A fatty-acid binding protein poses a mixed chemical problem: its site combines oily side chains with hydroxyls, charges and backbone groups, and a binder must pay for any water it strips from them. The target here is a lipocalin/cytosolic fatty-acid binding domain-containing protein from Chironomini.

Target sequence: MEKFLNKKYKLDKCENLDEFLMEMGMNSITRKIAKTLTTTLQLTKKSDGTYSLNSTILVFSTSQKFTLGVGKDLTTTDGRKVNNIFYIEGNKLIEKQIGERTLIIEREFFDDHLIAKATFSDSNIICTSVCKALPD

Starting minibinder, 80 residues: SNFNFDLLMPVVNVLATGLAYIEGKMSADDAGREMIRILMGFAREKSKDEQRYYFENILQVFRKYPKLVEAIKREWEKAQ

Here is the predicted structure of the unmutated complex.
């Protein structure tokens, strides 16, 4: 994972996004809007060993801070009460939002691209995103 | 999508509110109030500088709609 830190990845394409967002409870208007948005992703690490997953959507940016293997109780903006926990397995960052329906997000980092897969544990729908690495 | 729903949901909902105004389904006052409610809900744990940054970005997105922009500004001032 170390060699992928600080690299920025920009969304290139998605598969099953509409079906996934529908399963999440989004209405048709918000799904149509979501499918048009440009997004970026970057993983950074602080000297104290904490990580930050930095995201942009359109012109808005946020940072999500975490310690590997340490769950955090939170309410997601879509209203789910979850224990959110991150793991690293080789070049994969694994996020589990554990709750009534557990959401699993795997982000696999490569030199020139990133593959993200999101699925609810009780669903056959896997949303797959491919992102291109941006120049440093 | 990078699957950051904490950012995705507020962004999508602000854009949907703006669309409702543009289509005549929502008044400028109601749309401005809803956009600031979404912003403050999302950014309540963020710094004042970050909250202002998001506010200014919302204004830029809707810059072509002067009645909406003025309503957003009024509701922002009320939230300060």
């Amino acid at each position: 994972m170390e060699k992928f830190l600080n690299k920025k990845y920009k969304l290139d394409k998605c598969e099953n996004l509409d079906e996934f967002l529908m399963e999440m409870g989004m209405n048709s208007i918000t799904r149509k809007i979501a499918k048009t948005l440009t997004t970026t992703l970057q993983l950074t690490k602080k000297s104290d060993g904490t990580y930050s997953l930095n995201s942009t959507i359109l012109v808005f940016s946020t940072s999500q801070k975490f310690t590997l293997g340490v769950g955090k109780d939170l309410t997601t903006t879509d209203g789910r009460k979850v224990n959110n926990i991150f793991y690293i397995e080789g070049n994969k960052l694994i996020e589990k939002q554990i709750g009534e329906r557990t959401l699993i997000i795997e982000r696999e980092f490569f030199d020139d691209h990133l593959i993200a897969k999101a699925t609810f544990s009780d669903s056959n729908i896997i949303c797959t995103s491919v992102c291109k690495a941006l120049p440093d | 999508s990078n699957f950051n729903f904490d950012l995705l949901m507020p962004v999508v909902n602000v854009l949907a509110t703006g669309l409702a105004y543009i289509e005549g389904k929502m008044s400028a006052d109601d749309a401005g109030r809803e956009m600031i409610r979404i912003l403050m809900g999302f950014a309540r744990e963020k710094s004042k500088d970050e909250q202002r940054y998001y506010f200014e970005n919302i204004l830029q997105v809707f810059r072509k709609y002067p009645k909406l922009v003025e309503a957003i500004k009024r509701e922002w001032e009320k939230a300060q």

All structures and binding changes described here come from computation, and none has been measured. Each trial makes replacements in the template, the best binder so far, which is initially the starting design.

## Trial 1: Phe5

In the binder's first helix, Phe5 rests against the target's Phe20, Met24 and Leu103. What does aspartate in place of Phe5 do?

It is predicted to impair binding greatly. Asp5 forms a salt bridge with target Arg80, but gives up those nonpolar contacts and lies near target Asp78. The ion pair probably cannot repay the lost packing and the repulsion.

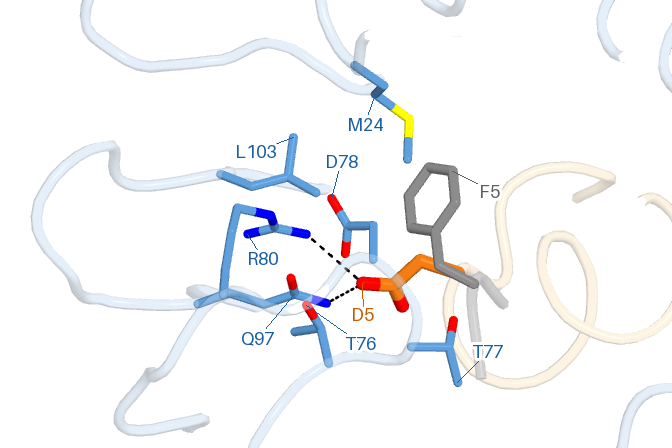
Aspartate (orange) in place of Phe5 (gray), with target residues in blue, including Met24, Asp78 and Arg80. These views use one predicted model apiece and draw its polar contacts as dashes; the text follows the consensus of the predictions, so the two can differ.

## Trial 2: Leu15

Further along that helix, Leu15 touches target Ile33 and Leu58. How does asparagine in place of Leu15 fare?

The calculation strongly disfavors it. Asn15 keeps Ile33 but loses Leu58. Although similar in size to leucine, its amide likely finds no substitute for water between these hydrocarbon side chains.

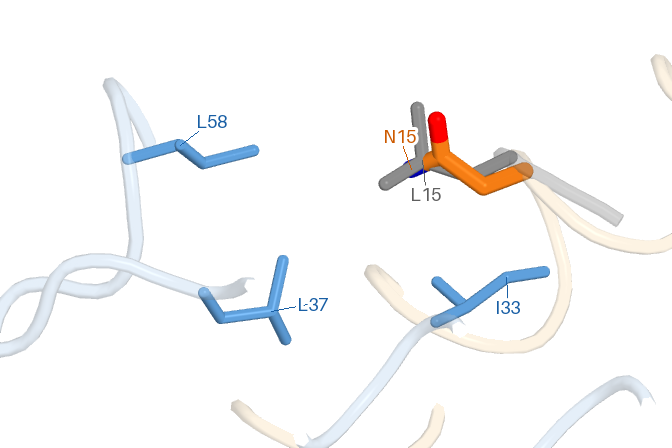
Asparagine in place of Leu15, with target Ile33, Leu37 and Leu58.

## Trial 3: Ser1

Ser1 begins the binder's N-terminal loop, its backbone hydrogen-bonded to target Ser129. What follows from methionine in place of Ser1?

Predicted binding is about the same, and the template stays. Met1 adds contact with target Leu17 and keeps the hydrogen bond, which presumably needs no particular side chain.

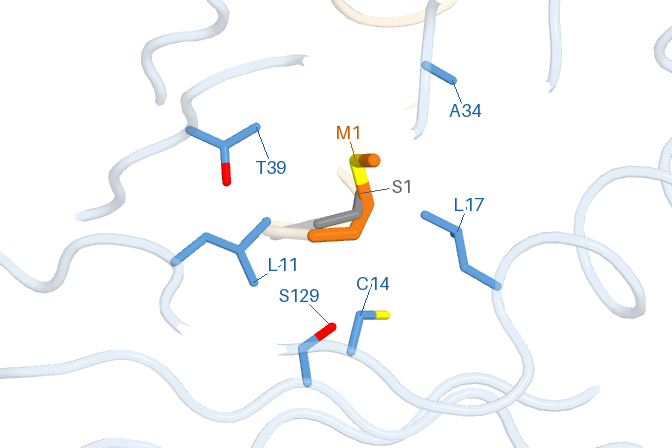
Methionine in place of Ser1, near target Leu17 and Ser129.

## Trial 4: Ala16

Ala16, in the first helix, only grazes target Ile29, Thr30 and Ile33. What is the effect of tyrosine in place of Ala16?

It comes out behind in the prediction. Tyr16 settles against both isoleucines, so its contacts do not explain the setback. The rigid ring may be awkward to accommodate.

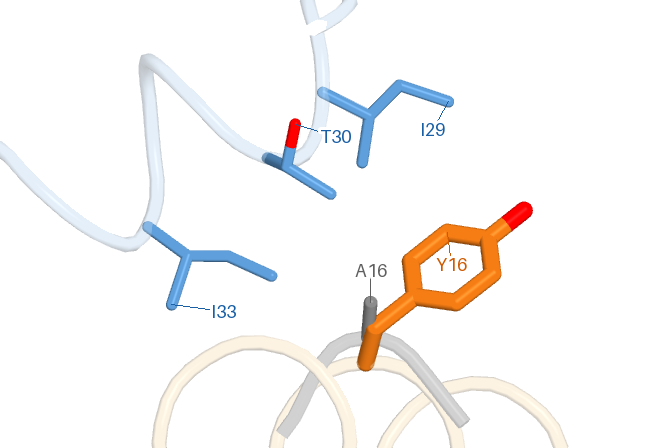
Tyrosine in place of Ala16, with target Ile29, Thr30 and Ile33.

## Trial 5: Phe5 and Tyr54

Phe5 meets target Phe20, Met24 and Leu103, while Tyr54, in the third helix, touches target Phe60 and hydrogen-bonds to the backbone of target Ser61. What happens with valine in place of Phe5 and serine in place of Tyr54?

The pair is predicted to be harmful. Val5 reaches target Met24 and Asp78 but misses Phe20 and Leu103, and Ser54 makes no lasting contact. Either loss of nonpolar surface could be responsible.

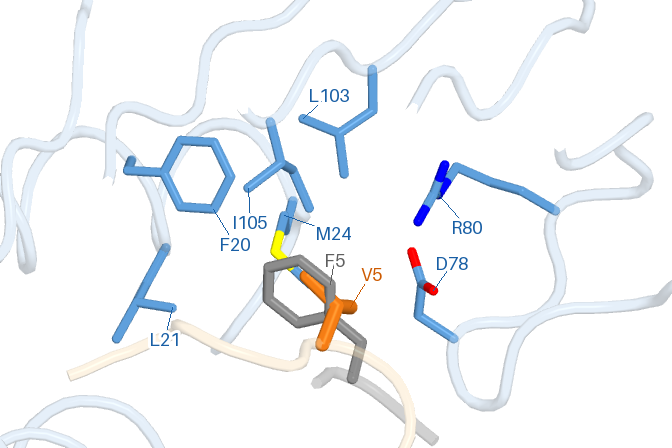
Valine in place of Phe5, near target Phe20, Met24, Asp78 and Leu103.

## Trial 6: Ala16 and Leu19

Ala16 brushes the target helix around Ile33, and nearby binder Leu19 has no consistent target partner. Do serine in place of Ala16 and asparagine in place of Leu19 matter?

Together they are predicted to impair binding. Both new residues merely skim the target, so their contacts explain little. Each suits a helix less well than its predecessor, which may unsettle the binder.

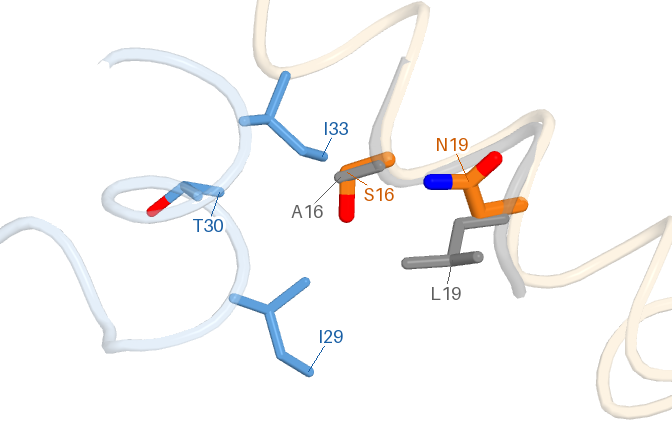
Serine in place of Ala16 and asparagine in place of Leu19, with target Ile29, Thr30 and Ile33.

## Trial 7: Leu7

From the first helix, Leu7 lies across target Thr56, Ile57, Phe60, Ser61 and Thr62. How does glutamate in place of Leu7 compare?

It falls far behind in the prediction. Glu7 retains only Thr62, to which it hydrogen-bonds. In this template, that bond apparently cannot make up for the broad packing lost.

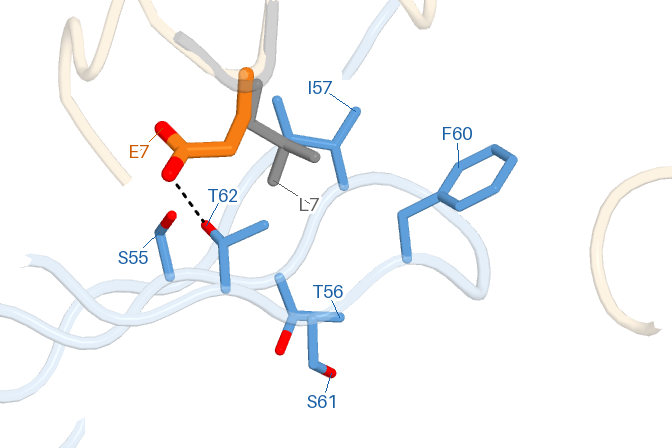
Glutamate in place of Leu7, near target Ile57, Phe60 and Thr62.

## Trial 8: Ser1 and Met9

Ser1 bonds through its backbone to target Ser129, and Met9, in the first helix, touches target Met26 and Thr77. What comes of threonine in place of Ser1 and glutamine in place of Met9?

The pair is predicted to be harmless but no better, and is not kept. Thr1 adds target Leu17, while Gln9 keeps only Thr77. Both positions may be tolerant, or their effects may cancel.

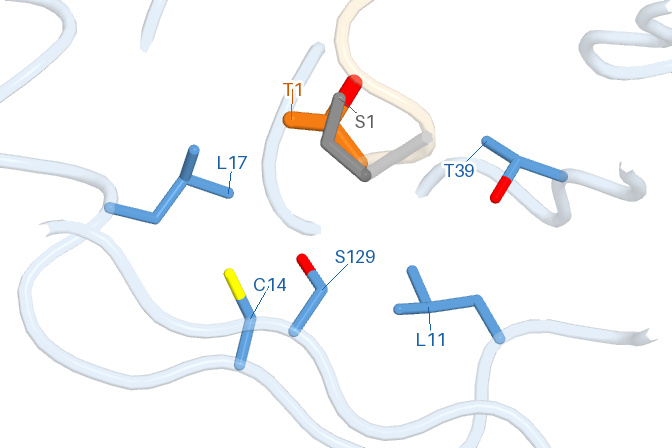
Threonine in place of Ser1, near target Leu17 and Ser129.

## Trial 9: Val11

Val11 sits in the first helix against target Phe60. What does alanine in place of Val11 bring?

The calculation disfavors it. Ala11 leaves Phe60 and meets target Leu37, Ile57 and Leu58 instead. Despite these new neighbors, a methyl group probably fills the space less well than valine's branched side chain.

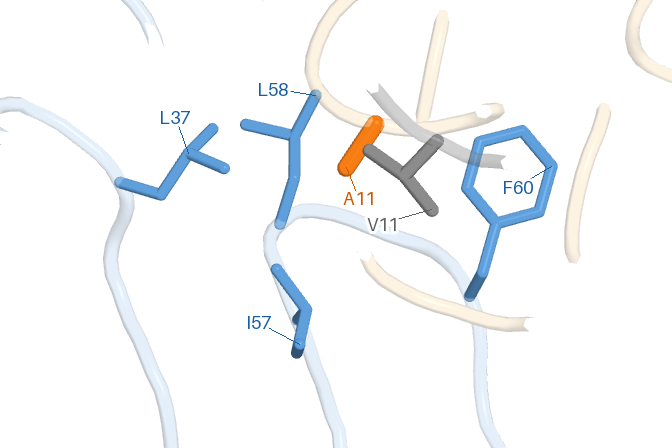
Alanine in place of Val11, with target Leu37, Ile57, Leu58 and Phe60.

## Trial 10: Ala16

Ala16 scarcely reaches target Ile29, Thr30 and Ile33. How does methionine in place of Ala16 fare?

It comes out level in the prediction, leaving the template unchanged. Met16 leans on Ile33. Its flexible chain may fit more easily than tyrosine, but the contact seems to add little.

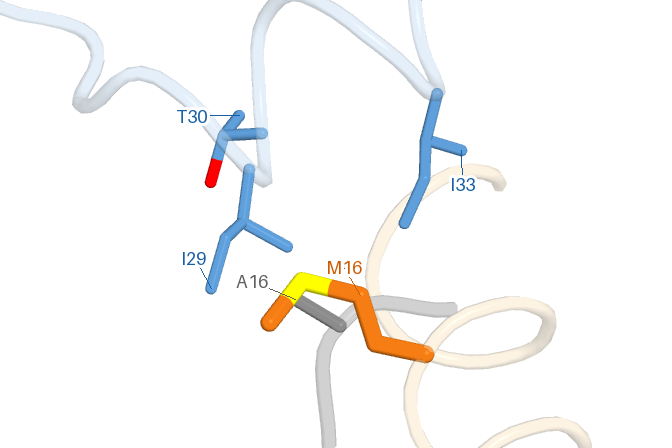
Methionine in place of Ala16, with target Ile29, Thr30 and Ile33.

## Trial 11: Tyr54

Tyr54 touches target Phe60 and hydrogen-bonds to the backbone of target Ser61. What happens with phenylalanine in place of Tyr54?

This replacement is predicted to improve binding and enters the template. Phe54 stays against Phe60 without the hydrogen bond. The ring is probably the useful part, and the hydroxyl may cost more to dehydrate than its bond returns.

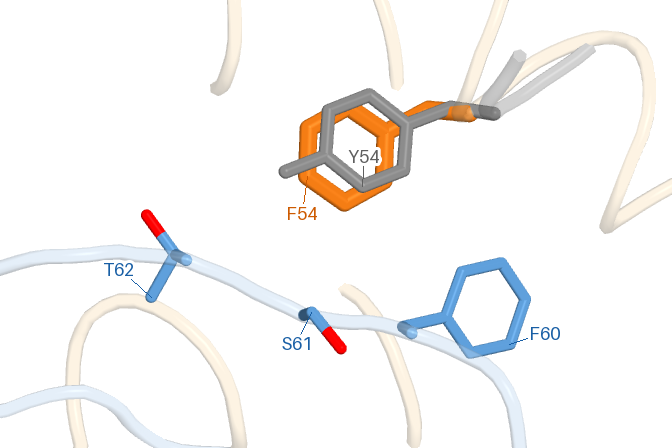
Phenylalanine in place of Tyr54, with target Phe60, Ser61 and Thr62.

## Trial 12: Asp6 and Leu7

Asp6, in the first helix, touches target Thr77 and bonds to its backbone, while Leu7 covers the target surface around Ile57 and Phe60. What of glutamate in place of Asp6 and phenylalanine in place of Leu7?

Predicted binding hardly moves, and neither is kept. Glu6 adds a hydrogen bond to the Thr77 side chain but approaches the like charge of target Asp78. Phe7 keeps leucine's partners and adds target Ser55. Each likely does much the same job as its predecessor.

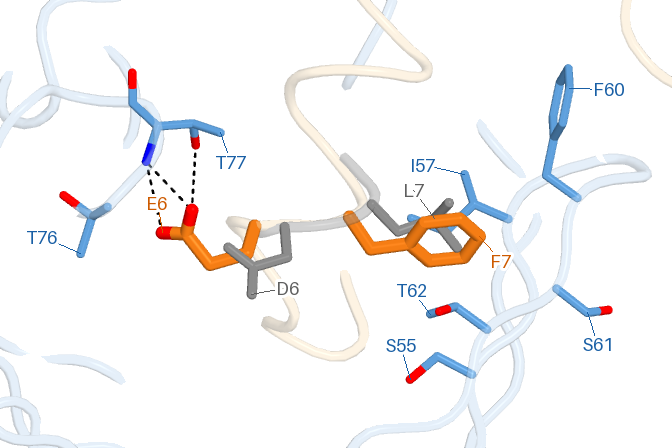
Glutamate in place of Asp6 and phenylalanine in place of Leu7, near target Ser55, Phe60 and Thr77.

## Trial 13: Leu7 and Ala16

Leu7 spans target Thr56, Ile57, Phe60, Ser61 and Thr62, whereas Ala16 just brushes the target around Ile33. How do alanine in place of Leu7 and leucine in place of Ala16 fare?

They are predicted to be very harmful. Ala7 reaches only Thr62, and Leu16 rests on Ile33. Lost packing at position 7 is the likelier cause, though this trial does not separate the two.

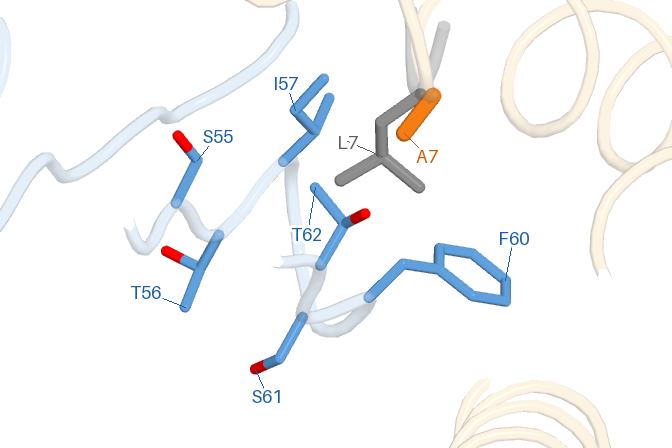
Alanine in place of Leu7, near target Ile57, Phe60 and Thr62.

## Trial 14: Phe5 and Asn57

Phe5 contacts target Phe20, Met24 and Leu103, and the binder's third-helix Asn57 contacts target Val59 and Phe60. What follows from leucine in place of Phe5 and arginine in place of Asn57?

The calculation favors the pair, and both join the template. Leu5 keeps Phe20 and Met24, Arg57 keeps asparagine's partners, and binder Phe3 now reaches Phe20. Leucine may fit more comfortably, or arginine may cover more surface, but neither can be credited alone.

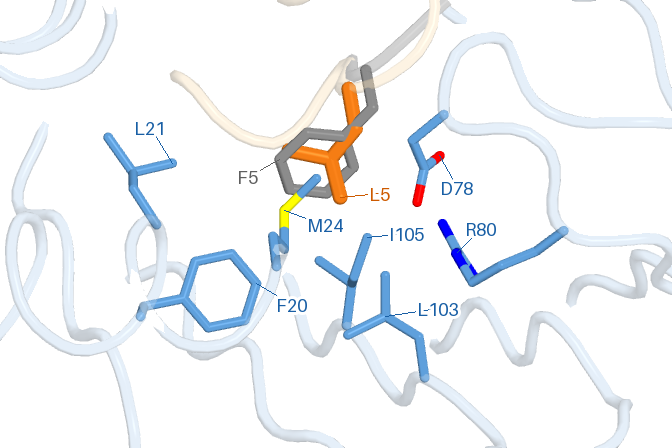
Leucine in place of Phe5, near target Phe20, Met24 and Leu103.

## Trial 15: Pro10

Pro10 lies within the first helix, touching target Thr77. What does phenylalanine in place of Pro10 do?

It comes out ahead in the prediction and is carried forward. Phe10 meets target Phe60, while binder Leu7 shifts off that ring toward target Ser55 and Thr56. Aromatic packing may help, as may restoring the backbone NH that proline denies a helix.

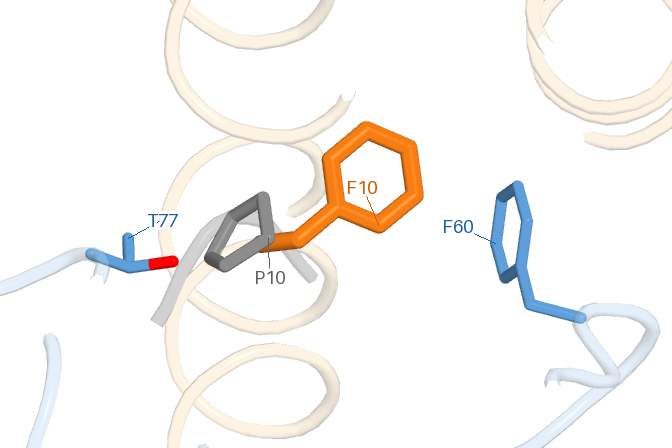
Phenylalanine in place of Pro10, with target Phe60 and Thr77.

## Trial 16: Ala16

Ala16 still makes only glancing contact with target Ile29, Thr30 and Ile33. What does leucine in place of Ala16 do alone?

It is predicted to be neutral, so alanine stays. Leu16 engages both isoleucines to no evident benefit. This points to Ala7 as the trouble in trial 13, although the templates differ.

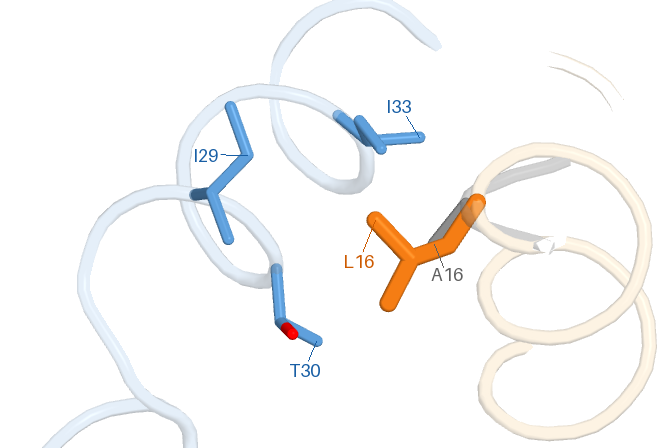
Leucine in place of Ala16, with target Ile29, Thr30 and Ile33.

## Trial 17: Leu5 and Val11

Leu5 touches target Phe20 and Met24, and binder Val11 now touches target Ile57 and Phe60. How do methionine in place of Leu5 and phenylalanine in place of Val11 compare?

The pair is predicted to impair binding severely. Met5 keeps the same partners, while Phe11 adds target Leu37 and Leu58, and binder Leu15 loses Leu58. Crowding by the ring is plausible, but methionine may share the blame.

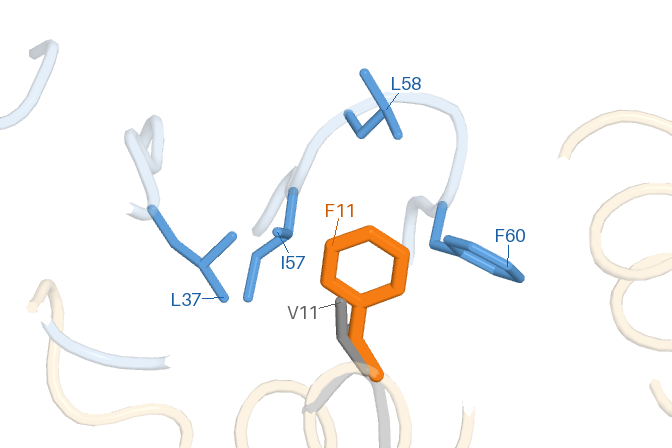
Phenylalanine in place of Val11, with target Leu37, Ile57, Leu58 and Phe60.

## Trial 18: Ser1

Ser1 still holds target Ser129 through its backbone. What is the effect of phenylalanine in place of Ser1?

The calculation shows no real preference, and serine remains. Phe1 keeps the bond and adds target Leu11, Leu17 and Thr39. Extra packing at a potentially mobile chain end seems to count for little.

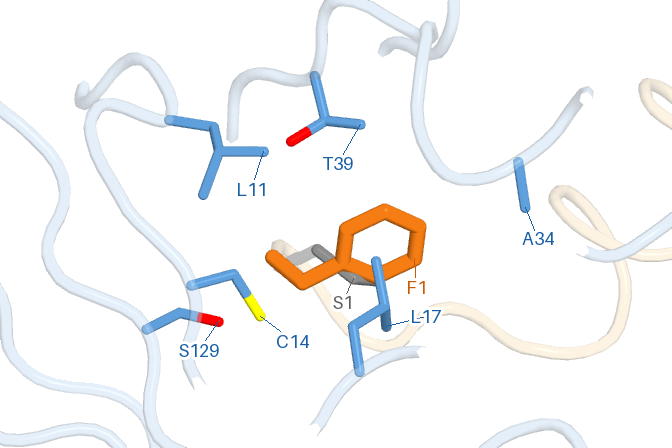
Phenylalanine in place of Ser1, near target Leu11, Leu17, Thr39 and Ser129.

## Trial 19: Leu7 and Met9

Leu7 now lies on target Ser55, Thr56, Ile57 and Thr62, and binder Met9 on target Met24, Thr77 and Asp78. What happens with glutamate in place of both Leu7 and Met9?

The pair comes out about even in the prediction and is not adopted. Glu7 hydrogen-bonds to Ser55 and Thr62 and still touches Ile57, while Glu9 moves to target Met26. The contrast with trial 7 may arise because binder Phe10 now covers target Phe60, though Glu9 and the other template changes could contribute.

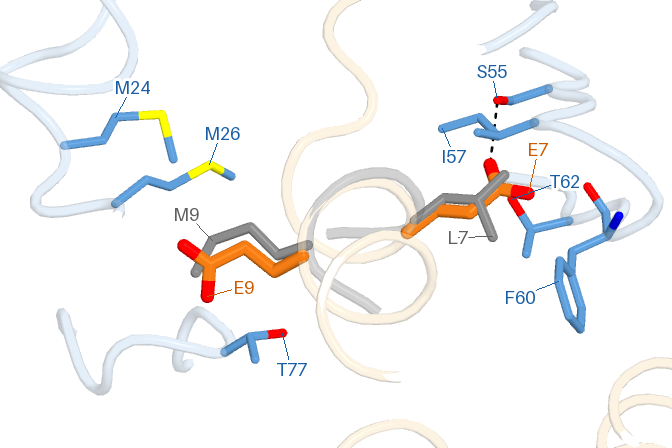
Glutamate in place of Leu7 and Met9, near target Met26, Ser55, Ile57 and Thr62.

## What this target wants

The best design comes from trial 15 and is predicted to bind far better than the start, with a confidently modelled interface. It carries Leu5, Phe10, Phe54 and Arg57.

Its sequence: SNFNLDLLMFVVNVLATGLAYIEGKMSADDAGREMIRILMGFAREKSKDEQRYFFERILQVFRKYPKLVEAIKREWEKAQ

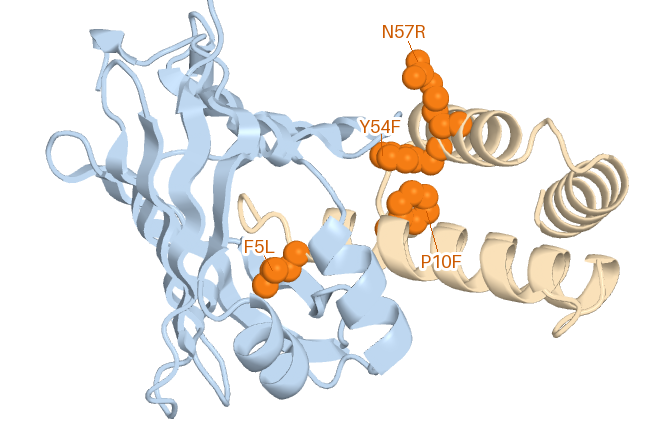
The final complex, with the target pale blue, the binder pale orange and side chains that differ from the start as orange spheres.

The predictions favor surrounding target Phe60 with nonpolar side chains: phenylalanines at binder positions 10 and 54, and a medium-sized valine at 11. They also favor leucine at 15 against target Ile33 and Leu58, and a substantial hydrophobic residue at 5 against target Phe20 and Met24, with leucine doing best when paired with Arg57. Binder Phe3 and Val12 pack into the modelled interface too, but remain untested.

Position 7 is predicted to suit leucine or phenylalanine, with glutamate tolerated only in the later template alongside Glu9. Added bulk at 1 or 16 brings no computed gain. The calculations argue against aspartate at 5, asparagine at 15, alanine at 11 and tyrosine at 16. Less certainly, because the evidence comes from paired replacements, they also discourage shrinking 7 or 54, putting valine at 5 or a ring at 11, and making 16 and 19 polar.